# An antibody Fv against UPF0434 protein PSHAa1659

The binder covered a surface made of a cysteine-containing loop, a short lysine-bearing strand with glutamates nearby, and the C-terminal helix. That surface belonged to the target, UPF0434 protein PSHAa1659 from Pseudoalteromonas translucida. All structures and effects described here were computed, not measured in an experiment.

Target sequence: MAFDTKLLEIIACPVCKGKLRFDKENSELISTAAKLAYPVIDDIPVLLENEARELSLDEVQKWNS

Starting Fv: VH: QITLKESGPTLVKPTQTLTLTCTFSGFSISTGGLAYSWIRQPPGKALEWLALIYFSDHKRNNPSLKSRLTVTKDTSKNQVVLTMTNMDPVDTATYYCARQDGDNGFDYWGQGTLVTVSS VL: DIQMTQSPSSLSTSVGDRVTITCRASQGISNLLAWYQQKPGKAPKLLIYEASSLQSGVASRFSGSGSGTDFTFTISSLQPEDVATYFCQQSGDTTYTFGQGTKLEIK

Folding the sequences together gives this model.
Amino acid sequence: MAFDTKLLEIIACPVCKGKLRFDKENSELISTAAKLAYPVIDDIPVLLENEARELSLDEVQKWNS
Amino acid sequence: QITLKESGPTLVKPTQTLTLTCTFSGFSISTGGLAYSWIRQPPGKALEWLALIYFSDHKRNNPSLKSRLTVTKDTSKNQVVLTMTNMDPVDTATYYCARQDGDNGFDYWGQGTLVTVSS
Amino acid sequence: DIQMTQSPSSLSTSVGDRVTITCRASQGISNLLAWYQQKPGKAPKLLIYEASSLQSGVASRFSGSGSGTDFTFTISSLQPEDVATYFCQQSGDTTYTFGQGTKLEIK
């Protein structure tokens, strides 16, 4: 069972308070405004800046569409 | 009633460290969702983004200047501070602080302060 | 870094004329582009964000369009107070970059 996407209506990026999108393929929550991706581990969002990775430009373009 | 004001030295010698302070009025820099940037403009040239700091204290620096730049904020004084090391005459520019809300562009700017780097 | 190329670099036209300025990004930036007006000795003023959204308090004669790499800024009917330099700025990359500007003058 994958991450419950209904949570996206109530969680926000801890860095910028922007909306988050779910990347099912890589199990990540994407913040295009902050240019960060947060891991989802065992279906639990890890919304911590120090656990996030930076997005590439291609990823920003892909997820901002 | 929202204002941003840059302050600091206007004349700096080569190799010295520049410290600029942006003082915000009319809102708290702790307001969620906001970020604060330093941006410079050499006389007659394009704007160059230097660094940002989010309300959450997350930071990004222009990688071409990364080792020279430090951005911090002091929420008790409602201030954001830029420190730029090893100044050179090519760094002569008007320095602005500016505010952004997400990717909505820079909606408020300070008046700018001209910093001249000269022997 | 993403290079932002503006065209033209300068433009001289008449009051009432339609003005078109373009920006091209060296890589795709979605709609993450803003347009600014800057008058001599002043800070930039935000006019358009997210390629086409009009900033609050900005006259409706200003508009923007585009996505990806090609963006257009339009003044539908030039007014005397619109004499300024106009810049685009991208926020798609982690390093923000600005266009070199278009200086707009009245004949």

Residues are numbered sequentially along each chain, not by an antibody scheme, and binder residues are marked heavy or light.

In the starting design, CDR-H2 covered the target loop at Val15, Cys16 and Lys17 with heavy Tyr54, Phe55, Ser56 and His58. CDR-H3 and CDR-L3 met at target Lys35, while CDR-L1 ran along target Leu57, Gln61 and Asn64 at the helical end. Each round was made from and compared with the baseline, the best design up to that point. Changes were carried forward only where stated.

## CDR-H2 and the cysteine loop

In round 1, heavy Ser56→Leu/Arg60→Glu was predicted to impair binding severely. Heavy Ser56 had rested against target Val15 and hydrogen-bonded to its backbone, while heavy Arg60 had only grazed target Ala34 and Lys35. The variant could not be placed reliably. Leucine lacks serine's hydroxyl, and glutamate brought negative charge toward an acidic neighborhood, so either change may have contributed.

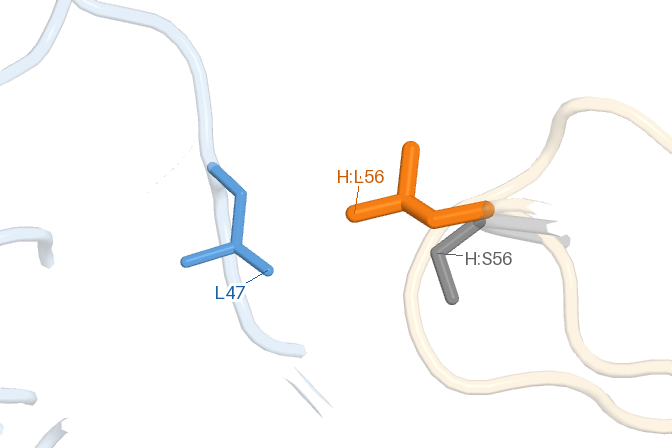
Heavy Ser56→Leu near target Leu47, with the old binder laid onto the new pose, the old side chain in gray, the new one in orange and the target in blue. Here and below, any dashes link polar atoms that lie close in one sampled model; the text goes by what most predictions agree on, which may be fewer bonds.

Round 2 combined heavy Phe55→Ser/His58→Leu with light Leu32→Ile and came out far behind in the prediction. Heavy Phe55 had covered target Val15, Cys16 and Lys17, heavy His58 had touched target Val15 and hydrogen-bonded to target Glu49, and light Leu32 had leaned on target Asn64. No dependable pose emerged, possibly because both aromatic rings were taken from the same patch.

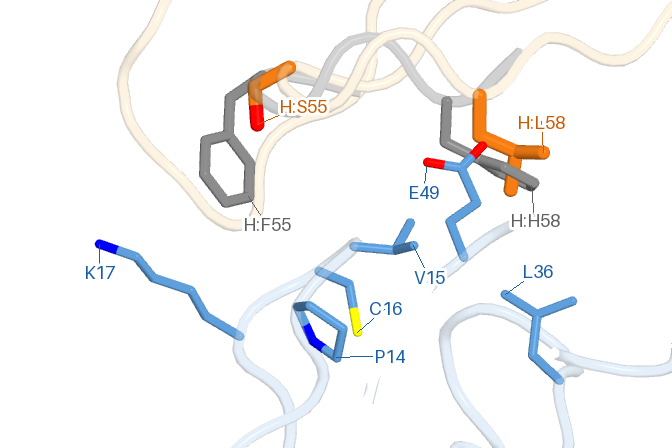
Heavy His58→Leu/Phe55→Ser with target Pro14 to Lys17, Leu36 and Glu49.

## The light chain at the helix and strand

In round 3, predicted affinity increased with light Gly28→His/Ser91→Trp/Gly92→Ile, and this design became the baseline. Both glycines had made only glancing contact. Light His28 now hydrogen-bonded through its backbone to target Gln61, and light Ile92 packed against the same residue. Light Trp91 kept the backbone hydrogen bond that serine had made to target Lys35.

Nearby, light Ser30 moved its hydrogen bond to the backbone of target Asn64, light Asn31 lost its bond to that residue, and light Gln27 left target Leu57. A closer fit around target Gln61 may have outweighed these losses, though no single change could be credited.

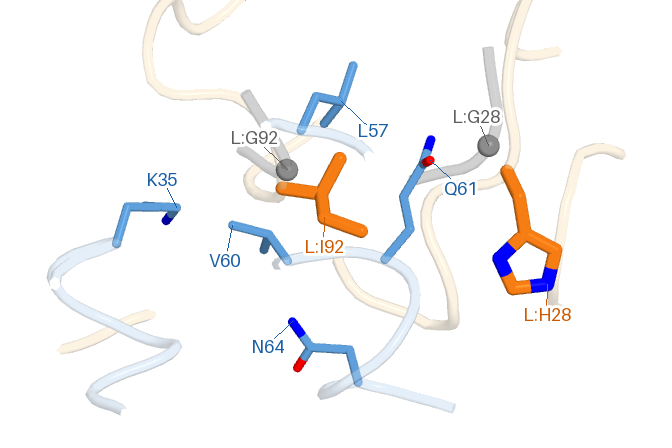
Light Gly92→Ile/Gly28→His with target Lys35, Leu57, Val60, Gln61 and Asn64.

Round 4, heavy Arg60→Trp with light His28→Ser/Thr94→Asp, was computed to be highly unfavorable. In the baseline, heavy Arg60 now formed a salt bridge with target Glu54 and a hydrogen bond to the backbone of target Ala34. Light Thr94 lay against target Lys35, and light His28 bonded to target Gln61. The variant's placement was uncertain, but tryptophan could not have kept the salt bridge, and aspartate may have been repelled by target Glu54.

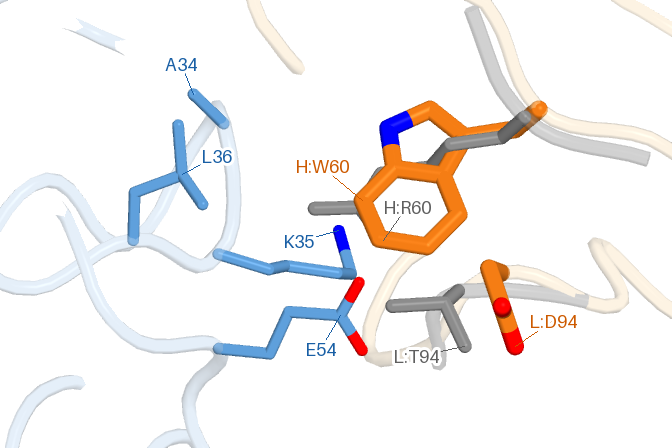
Heavy Arg60→Trp and light Thr94→Asp beside target Ala34, Lys35, Leu36 and Glu54.

## Aromatic side chains around target Val15

Heavy Phe55→Ser/Asp103→Ser with light His28→Gly, in round 5, was predicted to diminish binding greatly. The changes removed the ring lying over target Val15 to Lys17, an aspartate that by now only skimmed target Ala33 and Lys35, and the histidine beside target Gln61. Without a trustworthy pose, the contacts could not show which loss mattered.

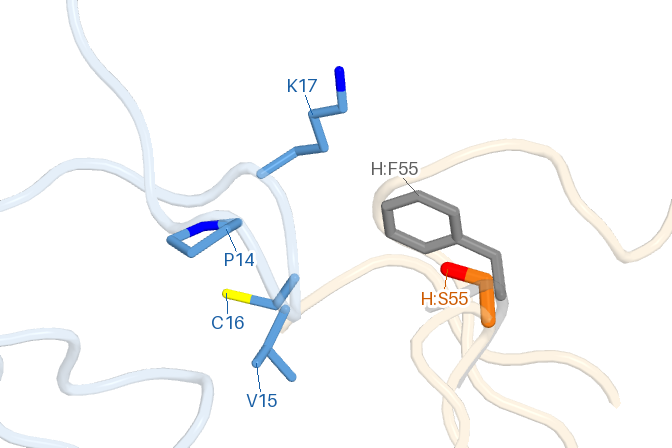
Heavy Phe55→Ser over target Pro14, Val15, Cys16 and Lys17.

Round 6 paired heavy Phe55→Ser with light Leu32→Ile/Trp91→Ser and left predicted affinity about the same, so the baseline stayed. Heavy Ser55 made no lasting contact, and heavy Ser56 lost its hold on target Val15. Light Ile32 still touched target Asn64, light Ser91 kept the backbone bond to target Lys35, and heavy Asp103 regained a salt bridge with that lysine, perhaps in compensation.

Heavy Phe55 was thus dispensable in this setting. That cast suspicion on heavy His58→Leu in round 2, although the backgrounds differed.

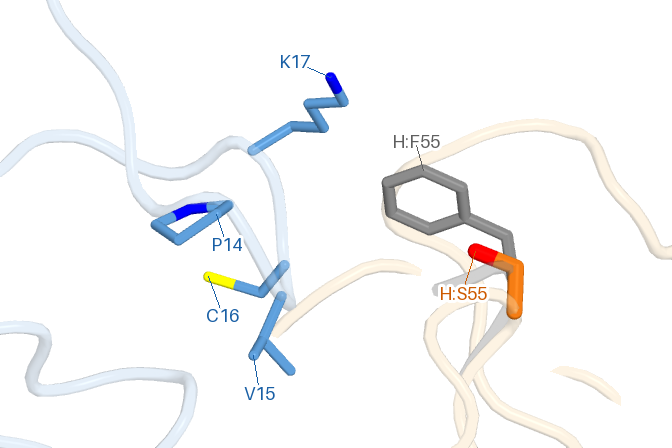
Heavy Phe55→Ser next to the target loop from Pro14 to Lys17.

In round 7, heavy His58→Phe with light His28→Gly/Ile92→Gly was predicted to boost binding and became the baseline. Heavy Phe58 gave up histidine's hydrogen bond to target Glu49, but still packed against target Val15 and Glu49 and also reached target Leu36. Light Gly28 kept the backbone bond to target Gln61, whereas light Gly92 made little contact. Light Gln27 returned to target Leu57 as light Asp93 left it, and light Ser30 gained packing against target Gln61 and a hydrogen bond to target Asn64.

Both light changes restored starting residues, so light His28 and Ile92 were not needed to stay ahead of the start. A plausible source of the gain was the nonpolar phenyl ring meeting the target's valine and leucine, though it was not tested alone.

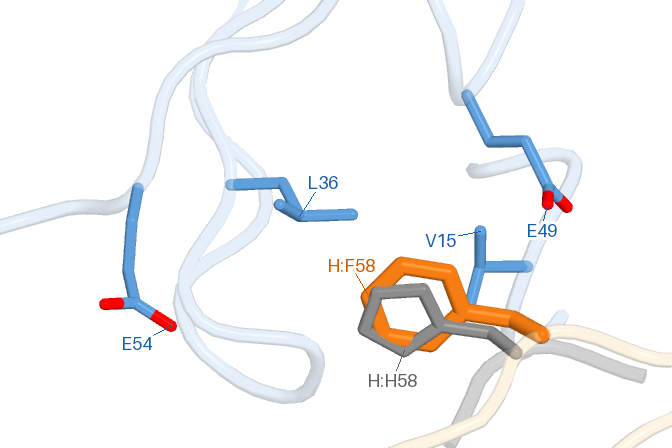
Heavy His58→Phe among target Val15, Leu36, Glu49 and Glu54.

## CDR-L1 along target Gln61

With light Gly28→Ser/Ile29→Leu/Leu32→Met in round 8, predicted affinity decreased. Light Ser28 hydrogen-bonded to target Gln61 in place of glycine's backbone bond, and light Leu29 remained as peripheral as the isoleucine. Light Met32 reached target Val60 as well as Asn64, but light Ser30 stopped packing against target Gln61. This modest exchange of contacts did not clearly explain the decline.

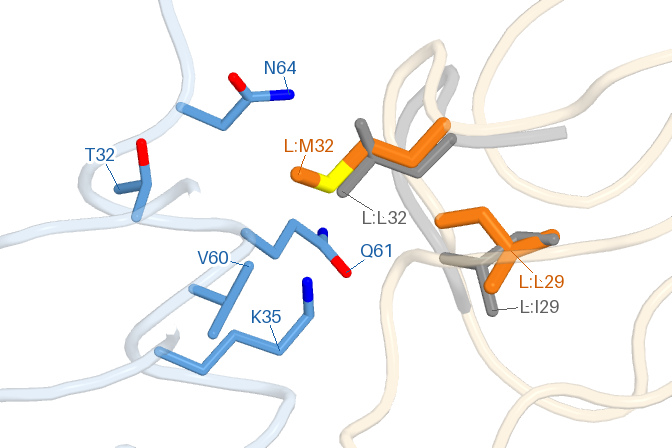
Light Leu32→Met/Ile29→Leu with target Thr32, Lys35, Val60, Gln61 and Asn64.

Round 9, light Gly28→Tyr/Ile29→Gln, came out far behind in the prediction. Light Tyr28 lay against target Gln61, the backbone bond to that residue passed to light Gln29, and heavy Asp103 gained a salt bridge with target Lys35. However, light Ser30 lost its packing against target Gln61, as did light Thr94 against target Glu54. Replacing an isoleucine that probably anchored CDR-L1 from within may have reshaped the loop.

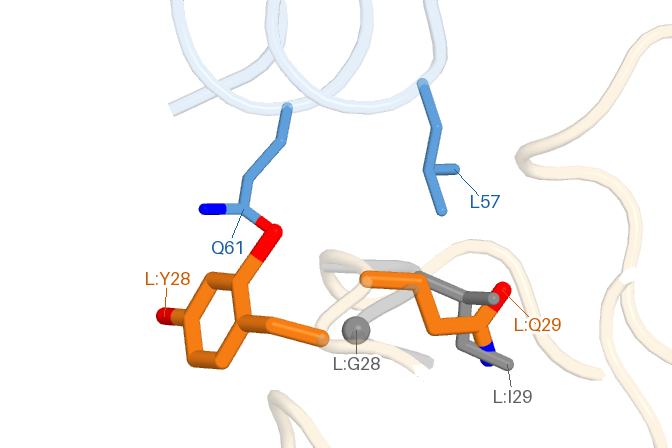
Light Gly28→Tyr/Ile29→Gln alongside target Leu57 and Gln61.

## The heavy-chain loops and their light-chain partners

In round 10, heavy Tyr54→Phe/Arg60→Trp with light Thr94→Trp was computed to be strongly unfavorable. Heavy Tyr54 had covered target Val15 and Cys16, heavy Arg60 had bonded to target Ala34 and Glu54, and light Thr94 had fitted against target Lys35 and Glu54. No convincing pose was found. The tryptophans may have crowded the space around target Glu54 while depriving it of its charged partner.

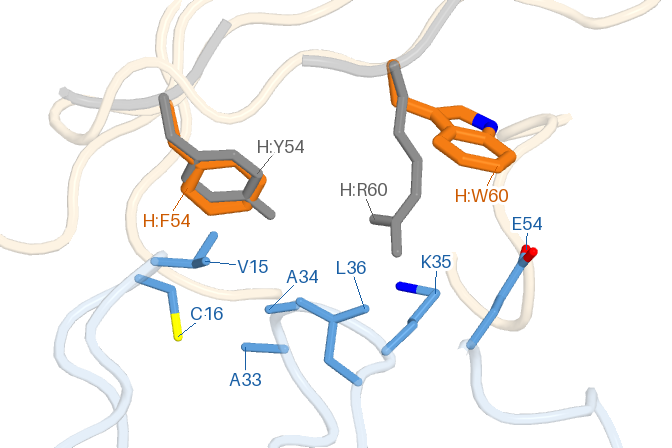
Heavy Tyr54→Phe/Arg60→Trp with target Val15, Cys16, Ala33 to Leu36 and Glu54.

Round 11 introduced heavy Gly32→Asp/Ser56→Asn and light Thr94→Gln, and predicted affinity decreased sharply. Heavy Asp32 packed against target Lys17, which glycine had scarcely reached. Heavy Asn56 traded serine's contacts with target Val15 for hydrogen bonds to target Glu49 and the backbone of target Pro14. Light Gln94 stayed on target Lys35 and hydrogen-bonded to target Glu54. Meanwhile, heavy Phe55 came away from target Val15 and Cys16, suggesting that the new polar bonds came at the cost of a close fit.

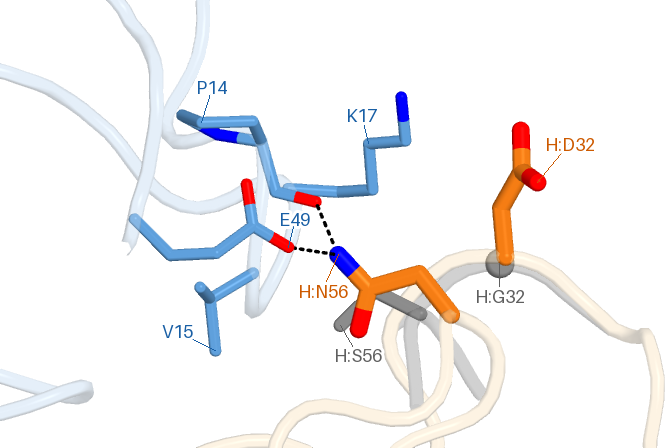
Heavy Ser56→Asn/Gly32→Asp with target Pro14, Val15, Lys17 and Glu49.

Heavy Tyr54→Met with light Ser30→His/Thr94→Val, in round 12, was predicted to impair binding greatly. The changes touched every part of the site: the tyrosine at target Val15 and Cys16, the serine at target Gln61 and Asn64, and the threonine at target Lys35 and Glu54. Histidine may have been too large for serine's place, but the pose was too doubtful to tell.

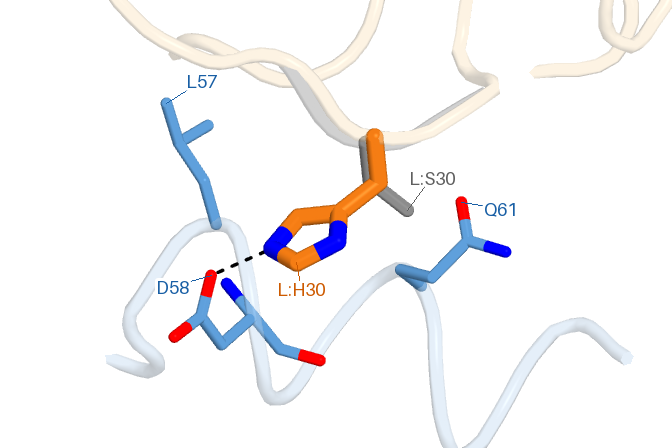
Light Ser30→His near target Leu57, Asp58 and Gln61, with the old binder superimposed on the new pose.

In round 13, heavy Gly32→Gln/Tyr54→Ala with light Asn31→Leu fell far behind in the prediction. Alanine removed the ring that had met target Val15 and Cys16, leucine could not reproduce asparagine's hydrogen bond to target Asn64, and glutamine added bulk near target Lys17. The binder had no well-defined position, so these remained possible causes only.

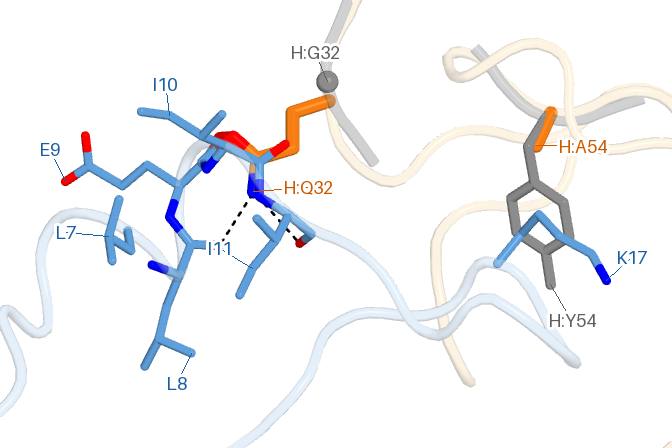
Heavy Gly32→Gln/Tyr54→Ala with target Leu7 to Ile11 and Lys17, the old binder overlaid on the new pose.

Round 14 made heavy Tyr54→Gln/Asp103→Phe and light Gly92→Phe, a set computed to be very unfavorable. Heavy Asp103 had just brushed target Ala33, and light Gly92 had sat loosely by target Lys35, Leu57 and Val60. The new arrangement was unreliable. The phenyl rings may not have fitted, or losing heavy Tyr54 from the cysteine loop may have been enough.

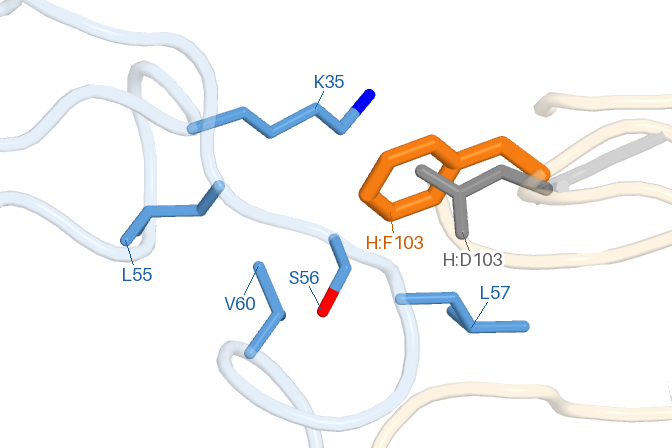
Heavy Asp103→Phe with target Lys35, Leu55 to Leu57 and Val60, the old binder aligned onto the new pose.

In round 15, heavy Gly32→Asp/Asp103→Asn was predicted to improve binding slightly, and both changes entered the baseline. Heavy Asp32 again packed against target Lys17, where a negative charge plausibly helped, although no salt bridge was seen. Heavy Asn103 remained marginal, lightly touching target Thr32, Ala33 and Lys35. The result suggested that the loss in round 11 had come from heavy Asn56 or light Gln94 rather than heavy Asp32.

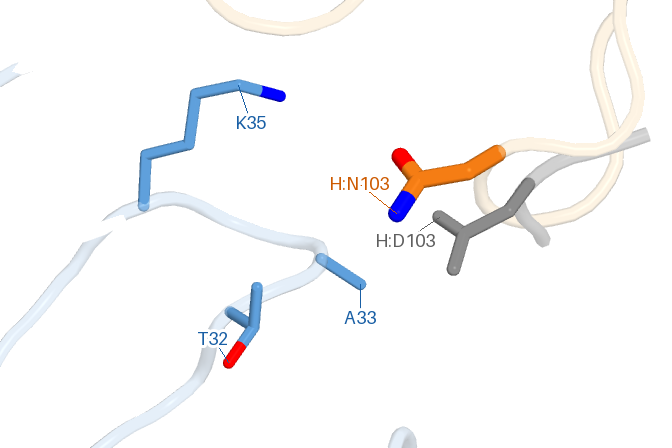
Heavy Asp103→Asn near target Thr32, Ala33 and Lys35.

## The flanks at target Lys17 and Asn64

Round 16, heavy Phe55→Trp with light Asn31→Ser/Thr94→Pro, was predicted to diminish binding sharply. Heavy Trp55 hydrogen-bonded to the backbone of target Val15 but no longer covered target Cys16. Heavy Ser56 lost both its bond and its packing at target Val15, as though displaced by the larger ring. Light Ser31 lacked asparagine's bond to target Asn64, and light Ser30 stopped packing there. Light Pro94 kept target Lys35 but lost target Glu54.

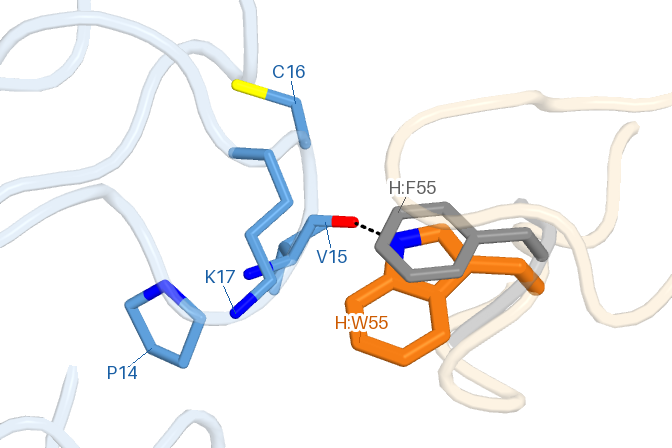
Heavy Phe55→Trp against target Pro14, Val15, Cys16 and Lys17.

Heavy Asp32→Gln with light Asn31→Ile/Gly92→Glu, in round 17, produced a large decrease in predicted affinity. Heavy Gln32 added a hydrogen bond to target Lys17. Light Glu92 packed against target Val60, Gln61 and Asn64, bonding to the last of these and, through its backbone, to target Lys35. Light Asp93 also gained contacts with target Lys35 and Leu57.

CDR-L1, however, loosened. Light Ile31 made no stable contact, light Gln27 left target Leu57, and light Ser30 lost its packing at target Gln61 and its bond to target Asn64. The glutamate may have competed with that loop while burying an unpaired charge.

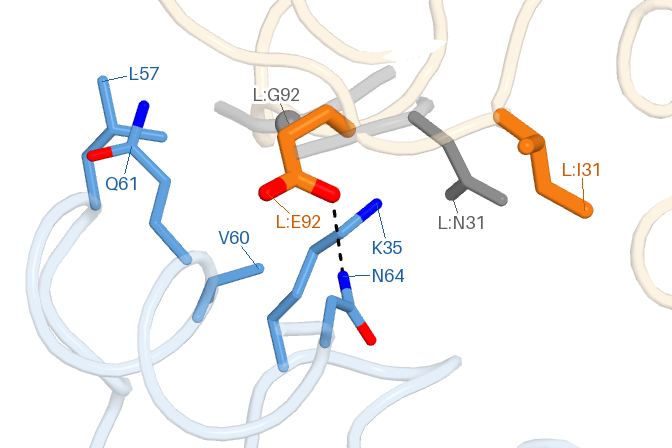
Light Gly92→Glu/Asn31→Ile with target Lys35, Leu57, Val60, Gln61 and Asn64.

## The whole interface

The best design was that of round 15, which differed from the start by heavy Gly32→Asp/His58→Phe/Asp103→Asn and light Ser91→Trp. It came out far ahead of the starting Fv in the prediction, with a confidently modelled interface.

Final Fv: VH: QITLKESGPTLVKPTQTLTLTCTFSGFSISTDGLAYSWIRQPPGKALEWLALIYFSDFKRNNPSLKSRLTVTKDTSKNQVVLTMTNMDPVDTATYYCARQDGNNGFDYWGQGTLVTVSS VL: DIQMTQSPSSLSTSVGDRVTITCRASQGISNLLAWYQQKPGKAPKLLIYEASSLQSGVASRFSGSGSGTDFTFTISSLQPEDVATYFCQQWGDTTYTFGQGTKLEIK

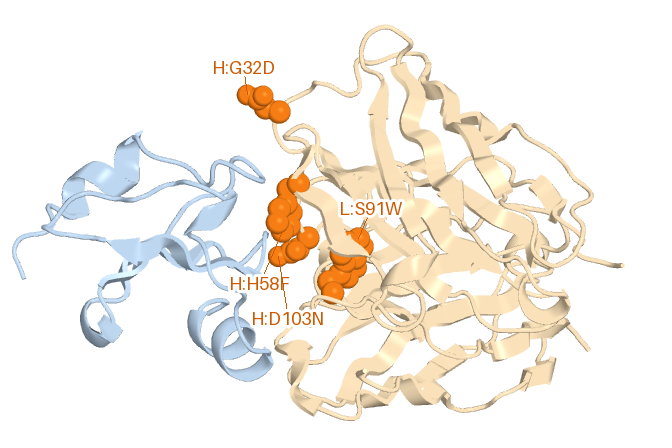
The final complex, with the target in pale blue, the binder in pale orange and side chains that differ from the start as orange spheres.

Every round combined changes, so preferences at individual positions remained inferences. At the cysteine loop, the predictions favored aromatic cover from heavy Tyr54 and Phe58, small hydrogen-bonding heavy Ser56 at the backbone of target Val15, and, more tentatively, heavy Asp32 beside target Lys17. Heavy Phe55 added cover but was replaceable in one setting.

Around target Lys35 and Glu54, they favored positively charged heavy Arg60 and compact light Thr94, along with light Trp91, which bonded through its backbone, and neutral heavy Asn103 at the margin. Along the helix, they favored polar light Ser30 and Asn31 at target Asn64, with glycine sufficient at light positions 28 and 92.

The predictions disfavored combinations that replaced heavy Tyr54, Ser56 or Arg60, or light Ile29, Asn31 or Thr94. They also disfavored larger side chains whose new hydrogen bonds came with a loss of their neighbors' contacts.